Q: Which surface of the target does the binder cover? The target is a DUF2963 domain-containing protein from Candidatus Phytoplasma solani: MQKAKEYQTTYYQPDGTTVDYITEFDPSTRKIVKATIFQQDGTTVDSISDFDPSTGEPVKTTTYQDDGTTVDFISDFDPSTGELVKTTFYQSDGTIFDIINF

The starting binder is a nanobody: QVQLQESGGGVVGPGGSLRLACAFSGRTDGILIVAWFRQTPGEERDFVAAILLSSDITSYGDFVEGRFTITRDNAKNTVNLQMNFLKPEDTADYYCAAMMLREFFVSEFYWGQGTQVTVSS

This is the structural model for those sequences.
């Protein structure tokens, strides 16, 4: 068990047994550092959100295709404002095909 | 639960203009981005334009080269794409998409059905 996973909470879908998402927290600040969101099956990843461990502000959200491993798009946030600054779309081979910059 | 409907596609000659509209209905609270993409059969989707609804900041694909303008109309719950100086290479199905934020800034894109733009010489 890694030290970062000692501060982890699992949340379940209404059936009480199928995982919905898992949150991870920084042990010293107790702010969220990661959220892993699962598809309806409770095992295939839908998306992962990363947060600044000192402030708890969003940094990046990665959304996967249905296979749970191939990146579909990544959204980047400004850590000082929490505002969306970029979304990058990926092809199935892992190369970038579109970027939306704000 | 958000529903998107494109309209305004059609056939025009080179140098012509079209105005596409993307109408939102259903759960429209929480939409952060509305974007337009285009696709021709057998090719990858291309980013056309986007608007960030919190601030009205806009973004355009490089091929747009100042020819298109994305705007929002809050009274009609629409986002519009004014397309000027159309070229044959702009021929494609045009799709609008909305990005919704859920808890933990998890995001999800919702897509319309598309509207065809044909620029014939």
């Amino acid at each position: 068990m890694q030290k970062a996973k000692e501060y982890q909470t699992t949340y379940y879908q209404p059936d009480g047994t199928t995982v919905d998402y898992i949150t991870e927290f920084d042990p010293s600040t107790r702010k969220i550092v990661k959220a892993t969101i699962f598809q309806q099956d409770g095992t295939t990843v839908d998306s992962i959100s990363d947060f600044d461990p000192s402030t708890g502000e969003p940094v990046k959200t990665t959304t996967y295709q249905d296979d749970g491993t191939t990146v579909d798009f990544i959204s980047d946030f400004d850590p000082s404002t929490g505002e969306l600054v970029k979304t990058t779309f990926y092809q199935s081979d892992g190369t970038i095909f579109d970027i939306i910059n704000f | 639960q958000v529903q998107l409907q494109e309209s305004g596609g059609g056939v025009v000659g080179p140098g012509g203009s079209l105005r596409l509209a993307c109408a939102f209905s259903g759960r429209t609270d929480g939409i952060l981005i509305v974007a337009w993409f285009r696709q021709t059969p057998g090719e990858e989707r291309d980013f056309v334009a986007a608007i960030l609804l919190s601030s009205d900041i806009t973004s355009y694909g490089d091929f747009v080269e100042g020819r298109f303008t994305i705007t929002r109309d809050n009274a009609k719950n629409t986002v519009n794409l004014q397309m000027n100086f159309l070229k044959p290479e702009d021929t494609a199905d045009y799709y609008c998409a909305a990005m919704m934020l859920r808890e933990f800034f998890v995001s999800e894109f919702y897509w319309g059905q598309g509207t065809q733009v044909t620029v014939s010489s």

A: It covers a broad face of beta strands, rich in aromatic side chains. Its CDR3 loop reaches from target Tyr21 across Phe51 to Phe89, while CDR1, CDR2 and the framework meet target Leu84 and the C-terminal stretch. All structures and binding outcomes here are computed, not measured. Numbering runs sequentially along each chain, with no antibody scheme.

Q: Binder Leu32 rests on target Leu84, Ala35 grazes target Ile100, Ser59 hydrogen-bonds to target Asn101, and Phe105 lies against target Phe51, Pro58 and Phe77. Is a mutant with p.Leu32Val, p.Ala35Val, p.Ser59Gly and p.Phe105Met an improvement?

A: No, it's a predicted step backward. Val35 meets target Ile100, but Val32 and Gly59 lose their partners, and Met105 packs only against target Thr61. Both CDR3 backbone hydrogen bonds disappear too. Leaving the aromatic patch probably contributes.

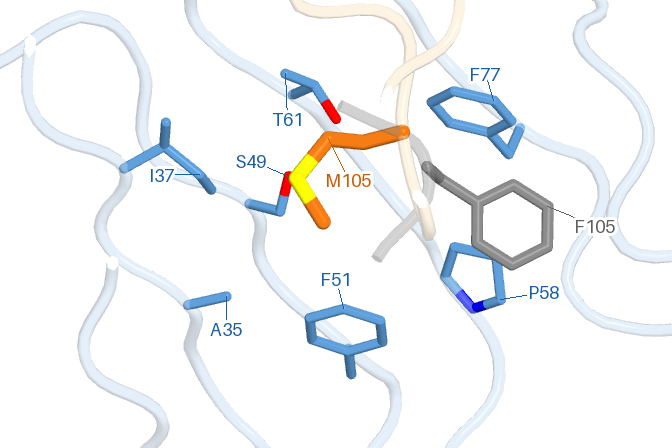
The p.Phe105Met site near target Phe51, Pro58 and Phe77, with the old side chain gray, the new one orange and target residues blue. Here and below, any dashes link polar atoms that lie close in one sampled model; the text goes by what most predictions agree on, which may be fewer bonds.

Q: Binder Ala50 touches target Ile100 and Phe102, Ser107 touches target Phe73, and Phe109 spans target Phe73 and Phe89. Does combining p.Ala50Leu, p.Ser59Lys, p.Ser107Asn and p.Phe109Tyr improve binding, or is it a liability?

A: It's a serious liability in the predictions. No reliable complex emerges, so crowding at binder position 50 is only a guess.

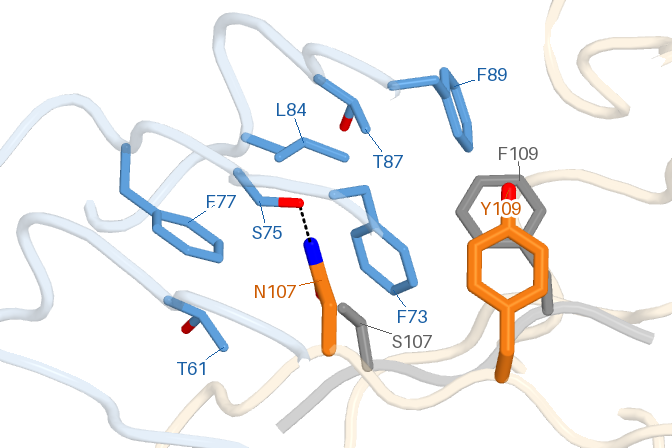
Replacements p.Ser107Asn and p.Phe109Tyr beside target Phe73, Ser75 and Phe89.

Q: Binder Phe104 covers target Tyr21, Thr23, Ile32, Ala35 and Phe51. Should I expect p.Ala50Trp, p.Phe104Met, p.Phe105Val and p.Phe109Ile together to keep, gain or lose binding?

A: Expect a large loss. The binder's placement is uncertain, though removing three interface rings while enlarging Ala50 could plausibly spoil the fit.

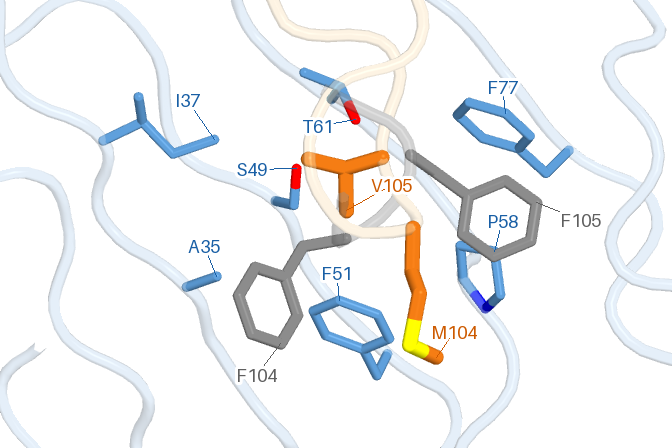
Replacements p.Phe104Met and p.Phe105Val near target Ala35, Phe51 and Phe77.

Q: Binder Met99 skims target Ser75 and Leu84, and Glu103 skims target Tyr21. Do p.Met99Leu and p.Glu103Lys make the association less stable?

A: No, computed stability is about the same. Leu99 reaches target Phe73, while Lys103 lies on target Tyr21 and forms a salt bridge with target Asp20. These contacts bring no clear gain, and the starting design remains the current lead.

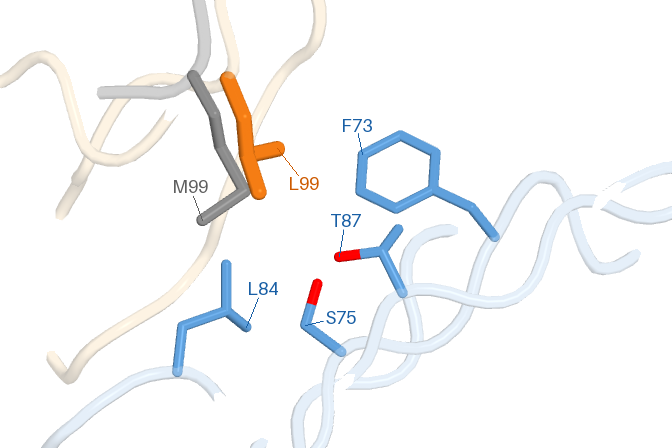
Replacement p.Met99Leu among target Phe73, Ser75, Leu84 and Thr87.

Q: Returning to the binder's hydrogen-bonding Ser59 and broadly packed Phe104, say whether p.Ser59Asp with p.Phe104Val raises binding.

A: It doesn't; it lowers predicted binding. Asp59 keeps the hydrogen bond, but Val104 reaches only target Tyr21, and binder Phe105 loses its backbone bond to target Thr61. Valine seems too short for this patch.

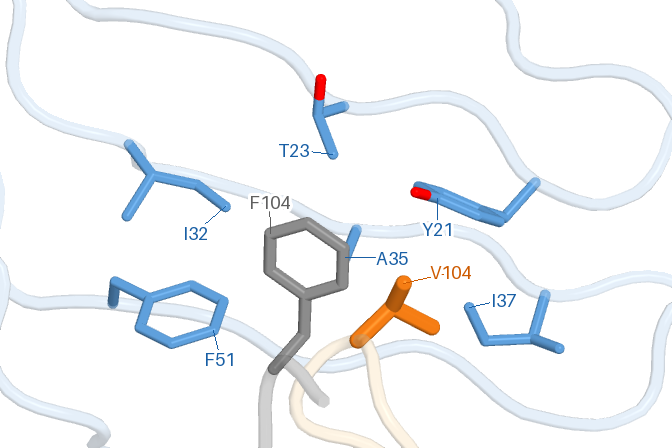
Replacement p.Phe104Val facing target Tyr21, Thr23 and Ala35.

Q: Binder Arg102 forms a salt bridge with target Asp46. Is the mutant with p.Met99Leu, p.Arg102His, p.Phe105Ile and p.Phe109Arg an improvement over the current lead?

A: No, it's modelled as a step backward, and the binder sits differently. His102 has no stable partner and Ile105 only brushes the surface, while Arg109 pairs with target Asp46 and Asp72. New salt bridges apparently cannot make up for lost packing.

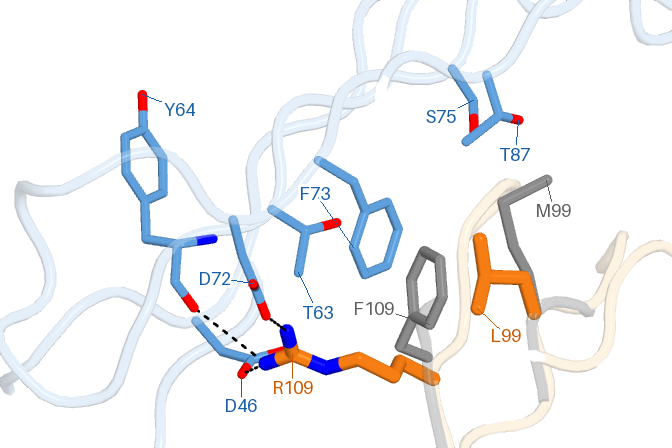
Replacements p.Phe109Arg and p.Met99Leu near target Asp46, Asp72 and Phe73, with the old binder overlaid on the new pose.

Q: Binder Leu52 leans on target Phe102. Do p.Leu52Ile, p.Ser59Thr and p.Phe104Ala improve binding, or are they a liability?

A: They're a major predicted liability. There is no dependable arrangement to inspect, but alanine would presumably leave bare most of the patch beneath binder position 104.

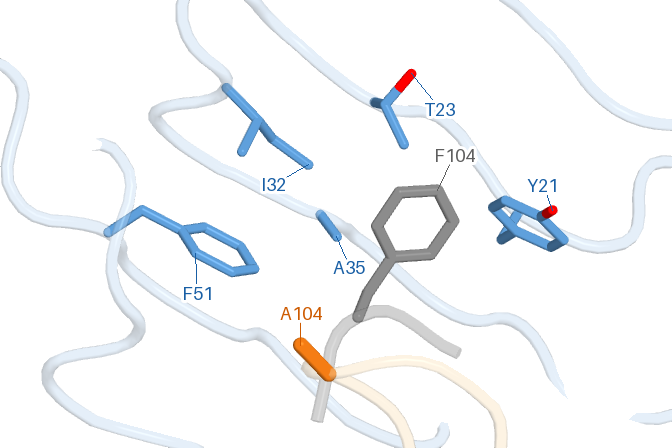
Replacement p.Phe104Ala with target Tyr21, Ile32 and Phe51.

Q: Binder Glu103 makes little contact, whereas Phe104 and Phe109 both meet target rings. Is the mutant with p.Glu103Lys, p.Phe104Leu and p.Phe109Trp expected to keep, gain or lose binding?

A: It's expected to gain, and becomes the current lead. Leu104 fits against target Tyr21, Ala35 and Ile37 and preserves the backbone bond to target Ser49. Lys103 only grazes target Tyr21. Trp109 may cover target Phe73 and Phe89 better with its larger ring, but no single replacement can be credited.

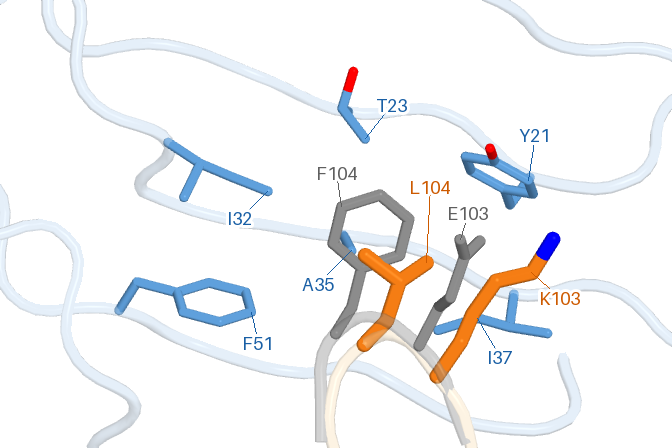
Replacements p.Phe104Leu and p.Glu103Lys beside target Tyr21, Ala35 and Ile37.

Q: Binder Trp109 now occupies that aromatic pair, and Ala50 still meets target Ile100 and Phe102. Do p.Ala50Phe and p.Trp109Leu destabilize the association?

A: Yes, it's predicted to be far less stable, with no convincing placement. Excess bulk at binder position 50, the missing ring at 109, or both could be responsible.

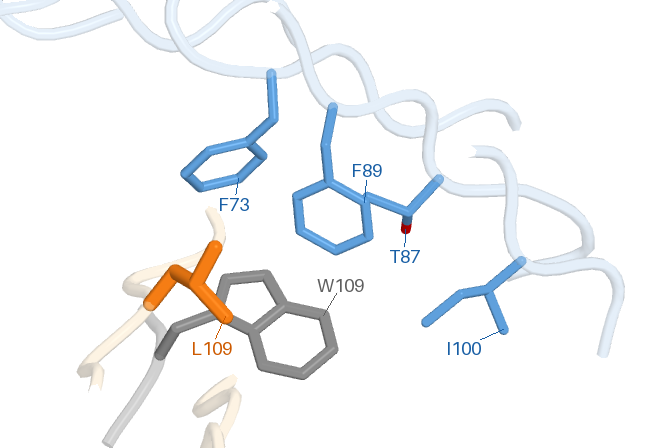
Replacement p.Trp109Leu near target Phe73, Phe89 and Ile100.

Q: Binder Ser107 touches target Phe73 and hydrogen-bonds to target Ser75. Say whether combining p.Ala50Val, p.Lys103Arg, p.Leu104Phe and p.Ser107Phe raises binding.

A: It doesn't; computed binding falls. Arg103 pairs with target Asp20, and both new rings find packing. However, Phe107 cannot make serine's hydrogen bond, Val50 loses target Phe102, and binder Ser59 releases target Asn101. Those losses may outweigh the additions.

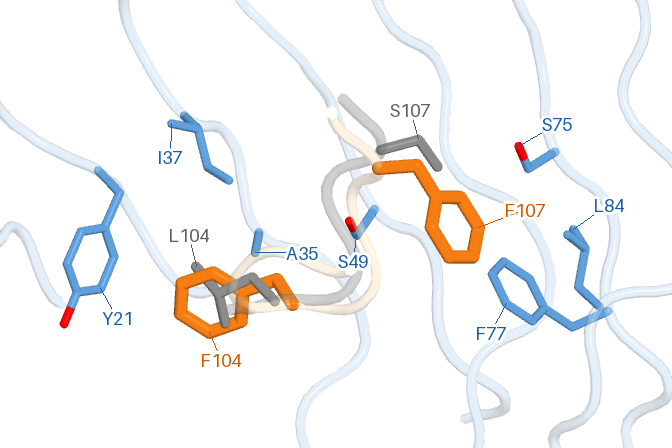
Replacements p.Leu104Phe and p.Ser107Phe with target Tyr21, Ser75 and Phe77.

Q: With binder Ser107 still bonded and Met99 just brushing target Leu84, is p.Met99Leu plus p.Ser107Thr an improvement?

A: Yes, a predicted improvement, and both carry forward. Thr107 keeps the bond to target Ser75, adds a backbone bond to target Thr63 and contacts target Phe77. Leu99 touches only lightly. Threonine's hydroxyl and methyl probably suit this mixed polar and aromatic spot, although it isn't tested alone.

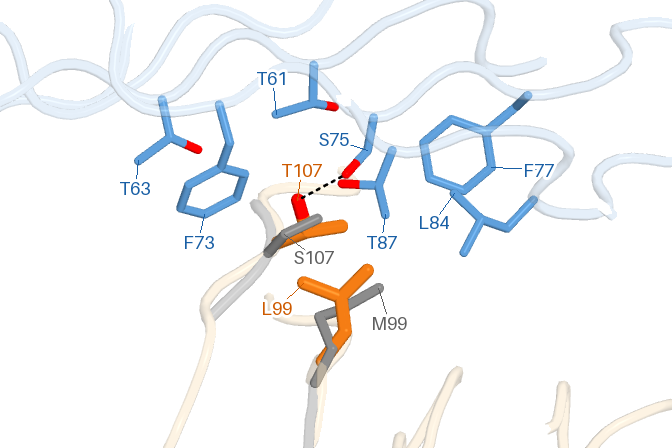
Replacements p.Ser107Thr and p.Met99Leu near target Thr63, Ser75 and Phe77.

Q: Binder Thr107 holds those bonds, and Leu104 covers target Tyr21, Thr23, Ala35 and Ile37. Do p.Leu104Tyr and p.Thr107Ala help, or are they a liability?

A: They're a large liability, as modelled. Tyr104 packs much as the original phenylalanine does, whereas Ala107 loses both hydrogen bonds, making it the likelier cause.

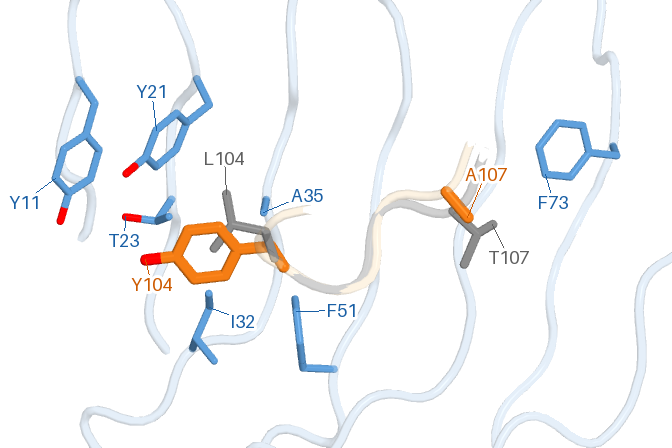
Replacements p.Leu104Tyr and p.Thr107Ala beside target Tyr21, Phe51 and Phe73.

Q: Binder Leu32 contacts target Phe77 and Leu84, and Ser54 hydrogen-bonds to target Glu83. Would p.Leu32Trp, p.Ala50Val and p.Ser54Pro keep, gain or lose binding?

A: They're predicted to lose a great deal. Proline removes a hydroxyl and constrains the loop, and the others add bulk, but without a trustworthy complex the cause stays open.

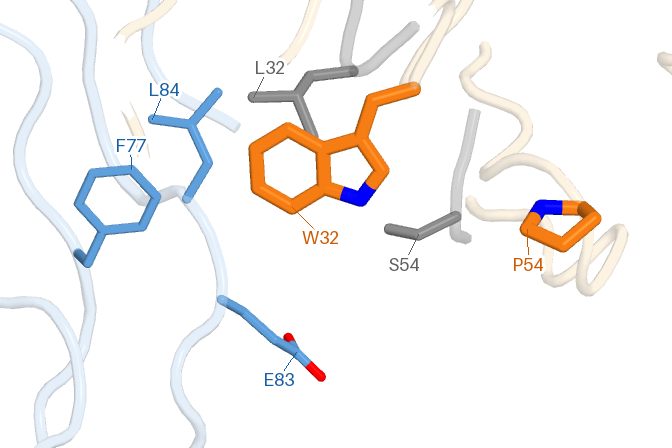
Replacements p.Leu32Trp and p.Ser54Pro near target Phe77, Glu83 and Leu84.

Q: Binder Ile33 touches target Leu84 and Phe102, Lys103 now pairs with target Asp20, and Leu99 and Glu108 graze target Phe73. Do p.Ile33Val, p.Leu99Gly, p.Lys103Leu and p.Glu108Ala make the association less stable?

A: Yes, modelled stability drops. Val33 and Ala108 keep their contacts, but Gly99 makes none consistently, Leu103 forfeits the salt bridge, and binder Thr107 loses its bond to target Thr63. Glycine may also loosen CDR3.

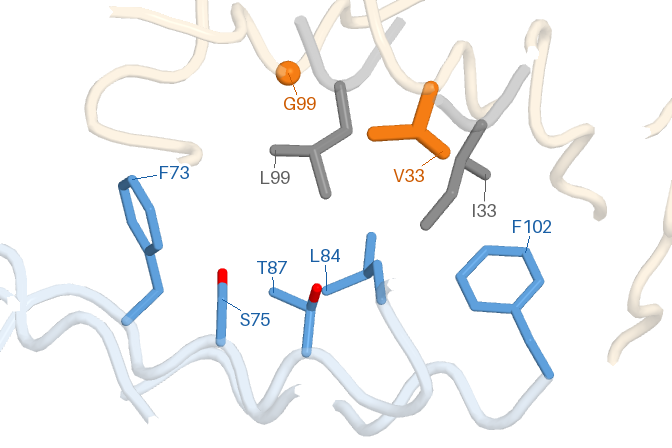
Replacements p.Ile33Val and p.Leu99Gly with target Phe73, Leu84 and Phe102.

Q: Binder Ile57 rests on target Phe102, while Phe105, Thr107 and Trp109 line the target's aromatic face. Say whether p.Ile57Ala, p.Phe105Arg, p.Thr107Gln and p.Trp109Phe raise binding.

A: They don't; predicted binding falls sharply. Gln107 makes several hydrogen bonds, but Arg105 misses target Phe77, Phe109 misses target Ile100, and binder Lys103 loses its salt bridge. Extra polar contacts seem a poor exchange for hydrophobic fit.

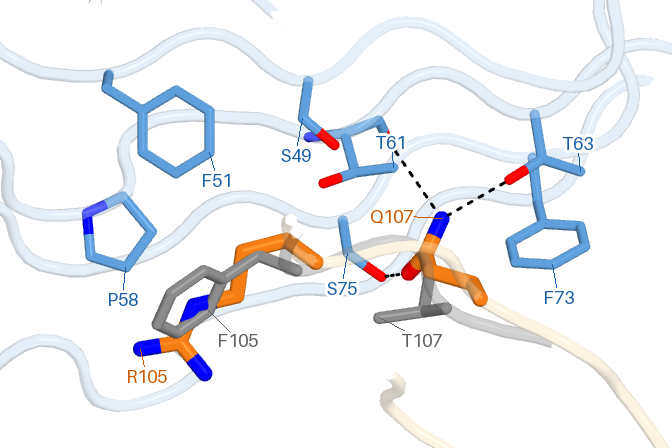
Replacements p.Thr107Gln and p.Phe105Arg near target Phe51, Thr61 and Ser75.

Q: Binder Ile33 and Leu99 both border target Leu84, and Leu104 lies by target Tyr21. Is the mutant with p.Ile33Thr, p.Leu99Arg and p.Leu104Phe an improvement?

A: No, it's a long step backward in the predictions, with no settled pose. Phenylalanine fits at binder position 104 in earlier designs, so suspicion falls on the two polar newcomers in largely hydrophobic surroundings.

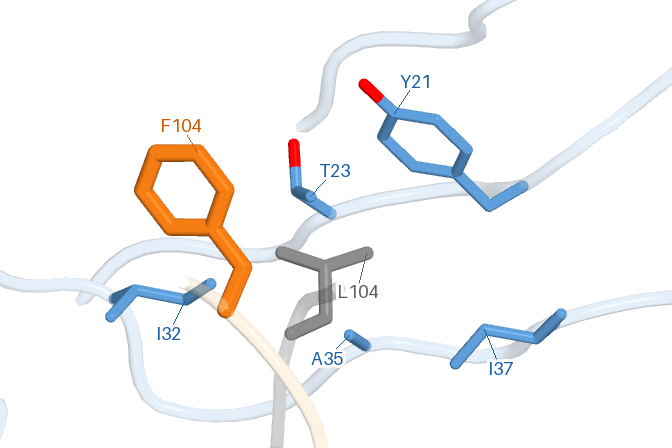
Replacement p.Leu104Phe near target Tyr21, Ala35 and Ile37, with the mutant overlaid on the earlier design's pose.

Q: Binder Gly30 has no regular partner, Ile33 and Ile57 share target Phe102, and Val106 touches target Ile37 and Ser47. Do p.Gly30Asp, p.Ile33Met, p.Ile57Ala and p.Val106Ala improve binding, or are they a liability?

A: They improve predicted binding, and all are kept. Met33 adds target Ile100 to Leu84 and Phe102, perhaps through its longer, flexible chain, and binder Arg102 regains its salt bridge to target Asp46. Yet Asp30 has no lasting contact, both alanines touch only faintly, and binder Phe105 leaves target Phe77, so contacts only partly explain the gain.

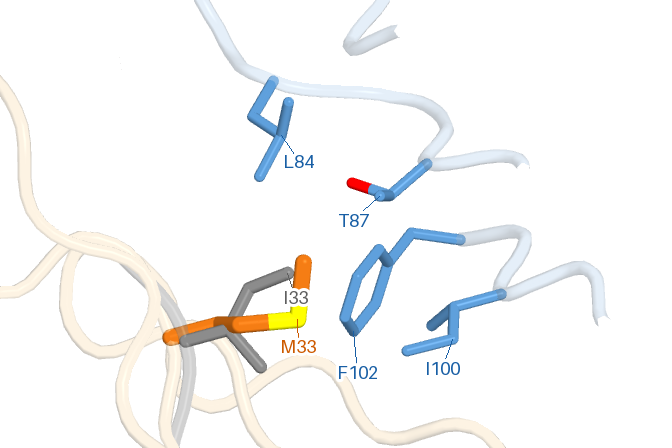
Replacement p.Ile33Met among target Leu84, Ile100 and Phe102.

Q: Which design is best overall?

A: That one, with far better predicted binding than the start. It carries p.Gly30Asp, p.Ile33Met, p.Ile57Ala, p.Met99Leu, p.Glu103Lys, p.Phe104Leu, p.Val106Ala, p.Ser107Thr and p.Phe109Trp: QVQLQESGGGVVGPGGSLRLACAFSGRTDDILMVAWFRQTPGEERDFVAAILLSSDATSYGDFVEGRFTITRDNAKNTVNLQMNFLKPEDTADYYCAALMLRKLFATEWYWGQGTQVTVSS

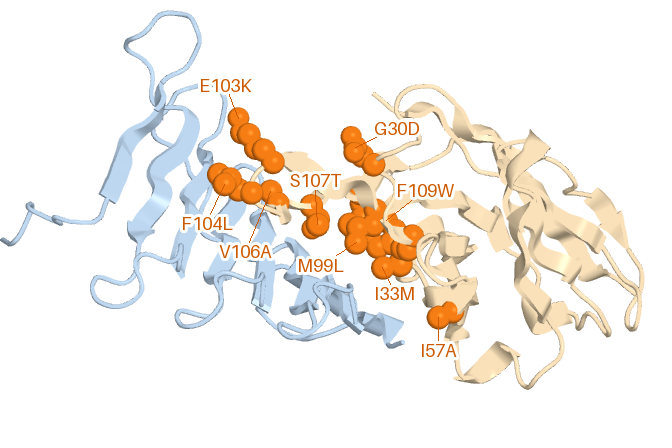
The whole final complex, with the target pale blue, the binder pale orange and side chains that differ from the start as orange spheres.

Q: What does this target want from a binder?

A: The predictions favor a hydrophobic CDR3 secured by hydrogen bonds: leucine at 104 against target Tyr21 and Ile37, phenylalanine at 105 against target Phe51 and Pro58, threonine at 107 bonding to target Thr63 and Ser75, and tryptophan at 109 over target Phe73 and Phe89. Binder Arg102 and Lys103 complement target Asp46 and Asp20. Binder Met33 and Leu99 supply nonpolar packing around target Leu84, while binder Phe47, Ser54 and Ser59 hydrogen-bond to target Asp98, Glu83 and Asn101, respectively.

They disfavor mutants that enlarge binder Ala50, shrink position 104 to valine or alanine, remove the ring at 105 or 109, or drop the hydroxyl at 107. Since every mutant combines replacements, each of these preferences remains an inference.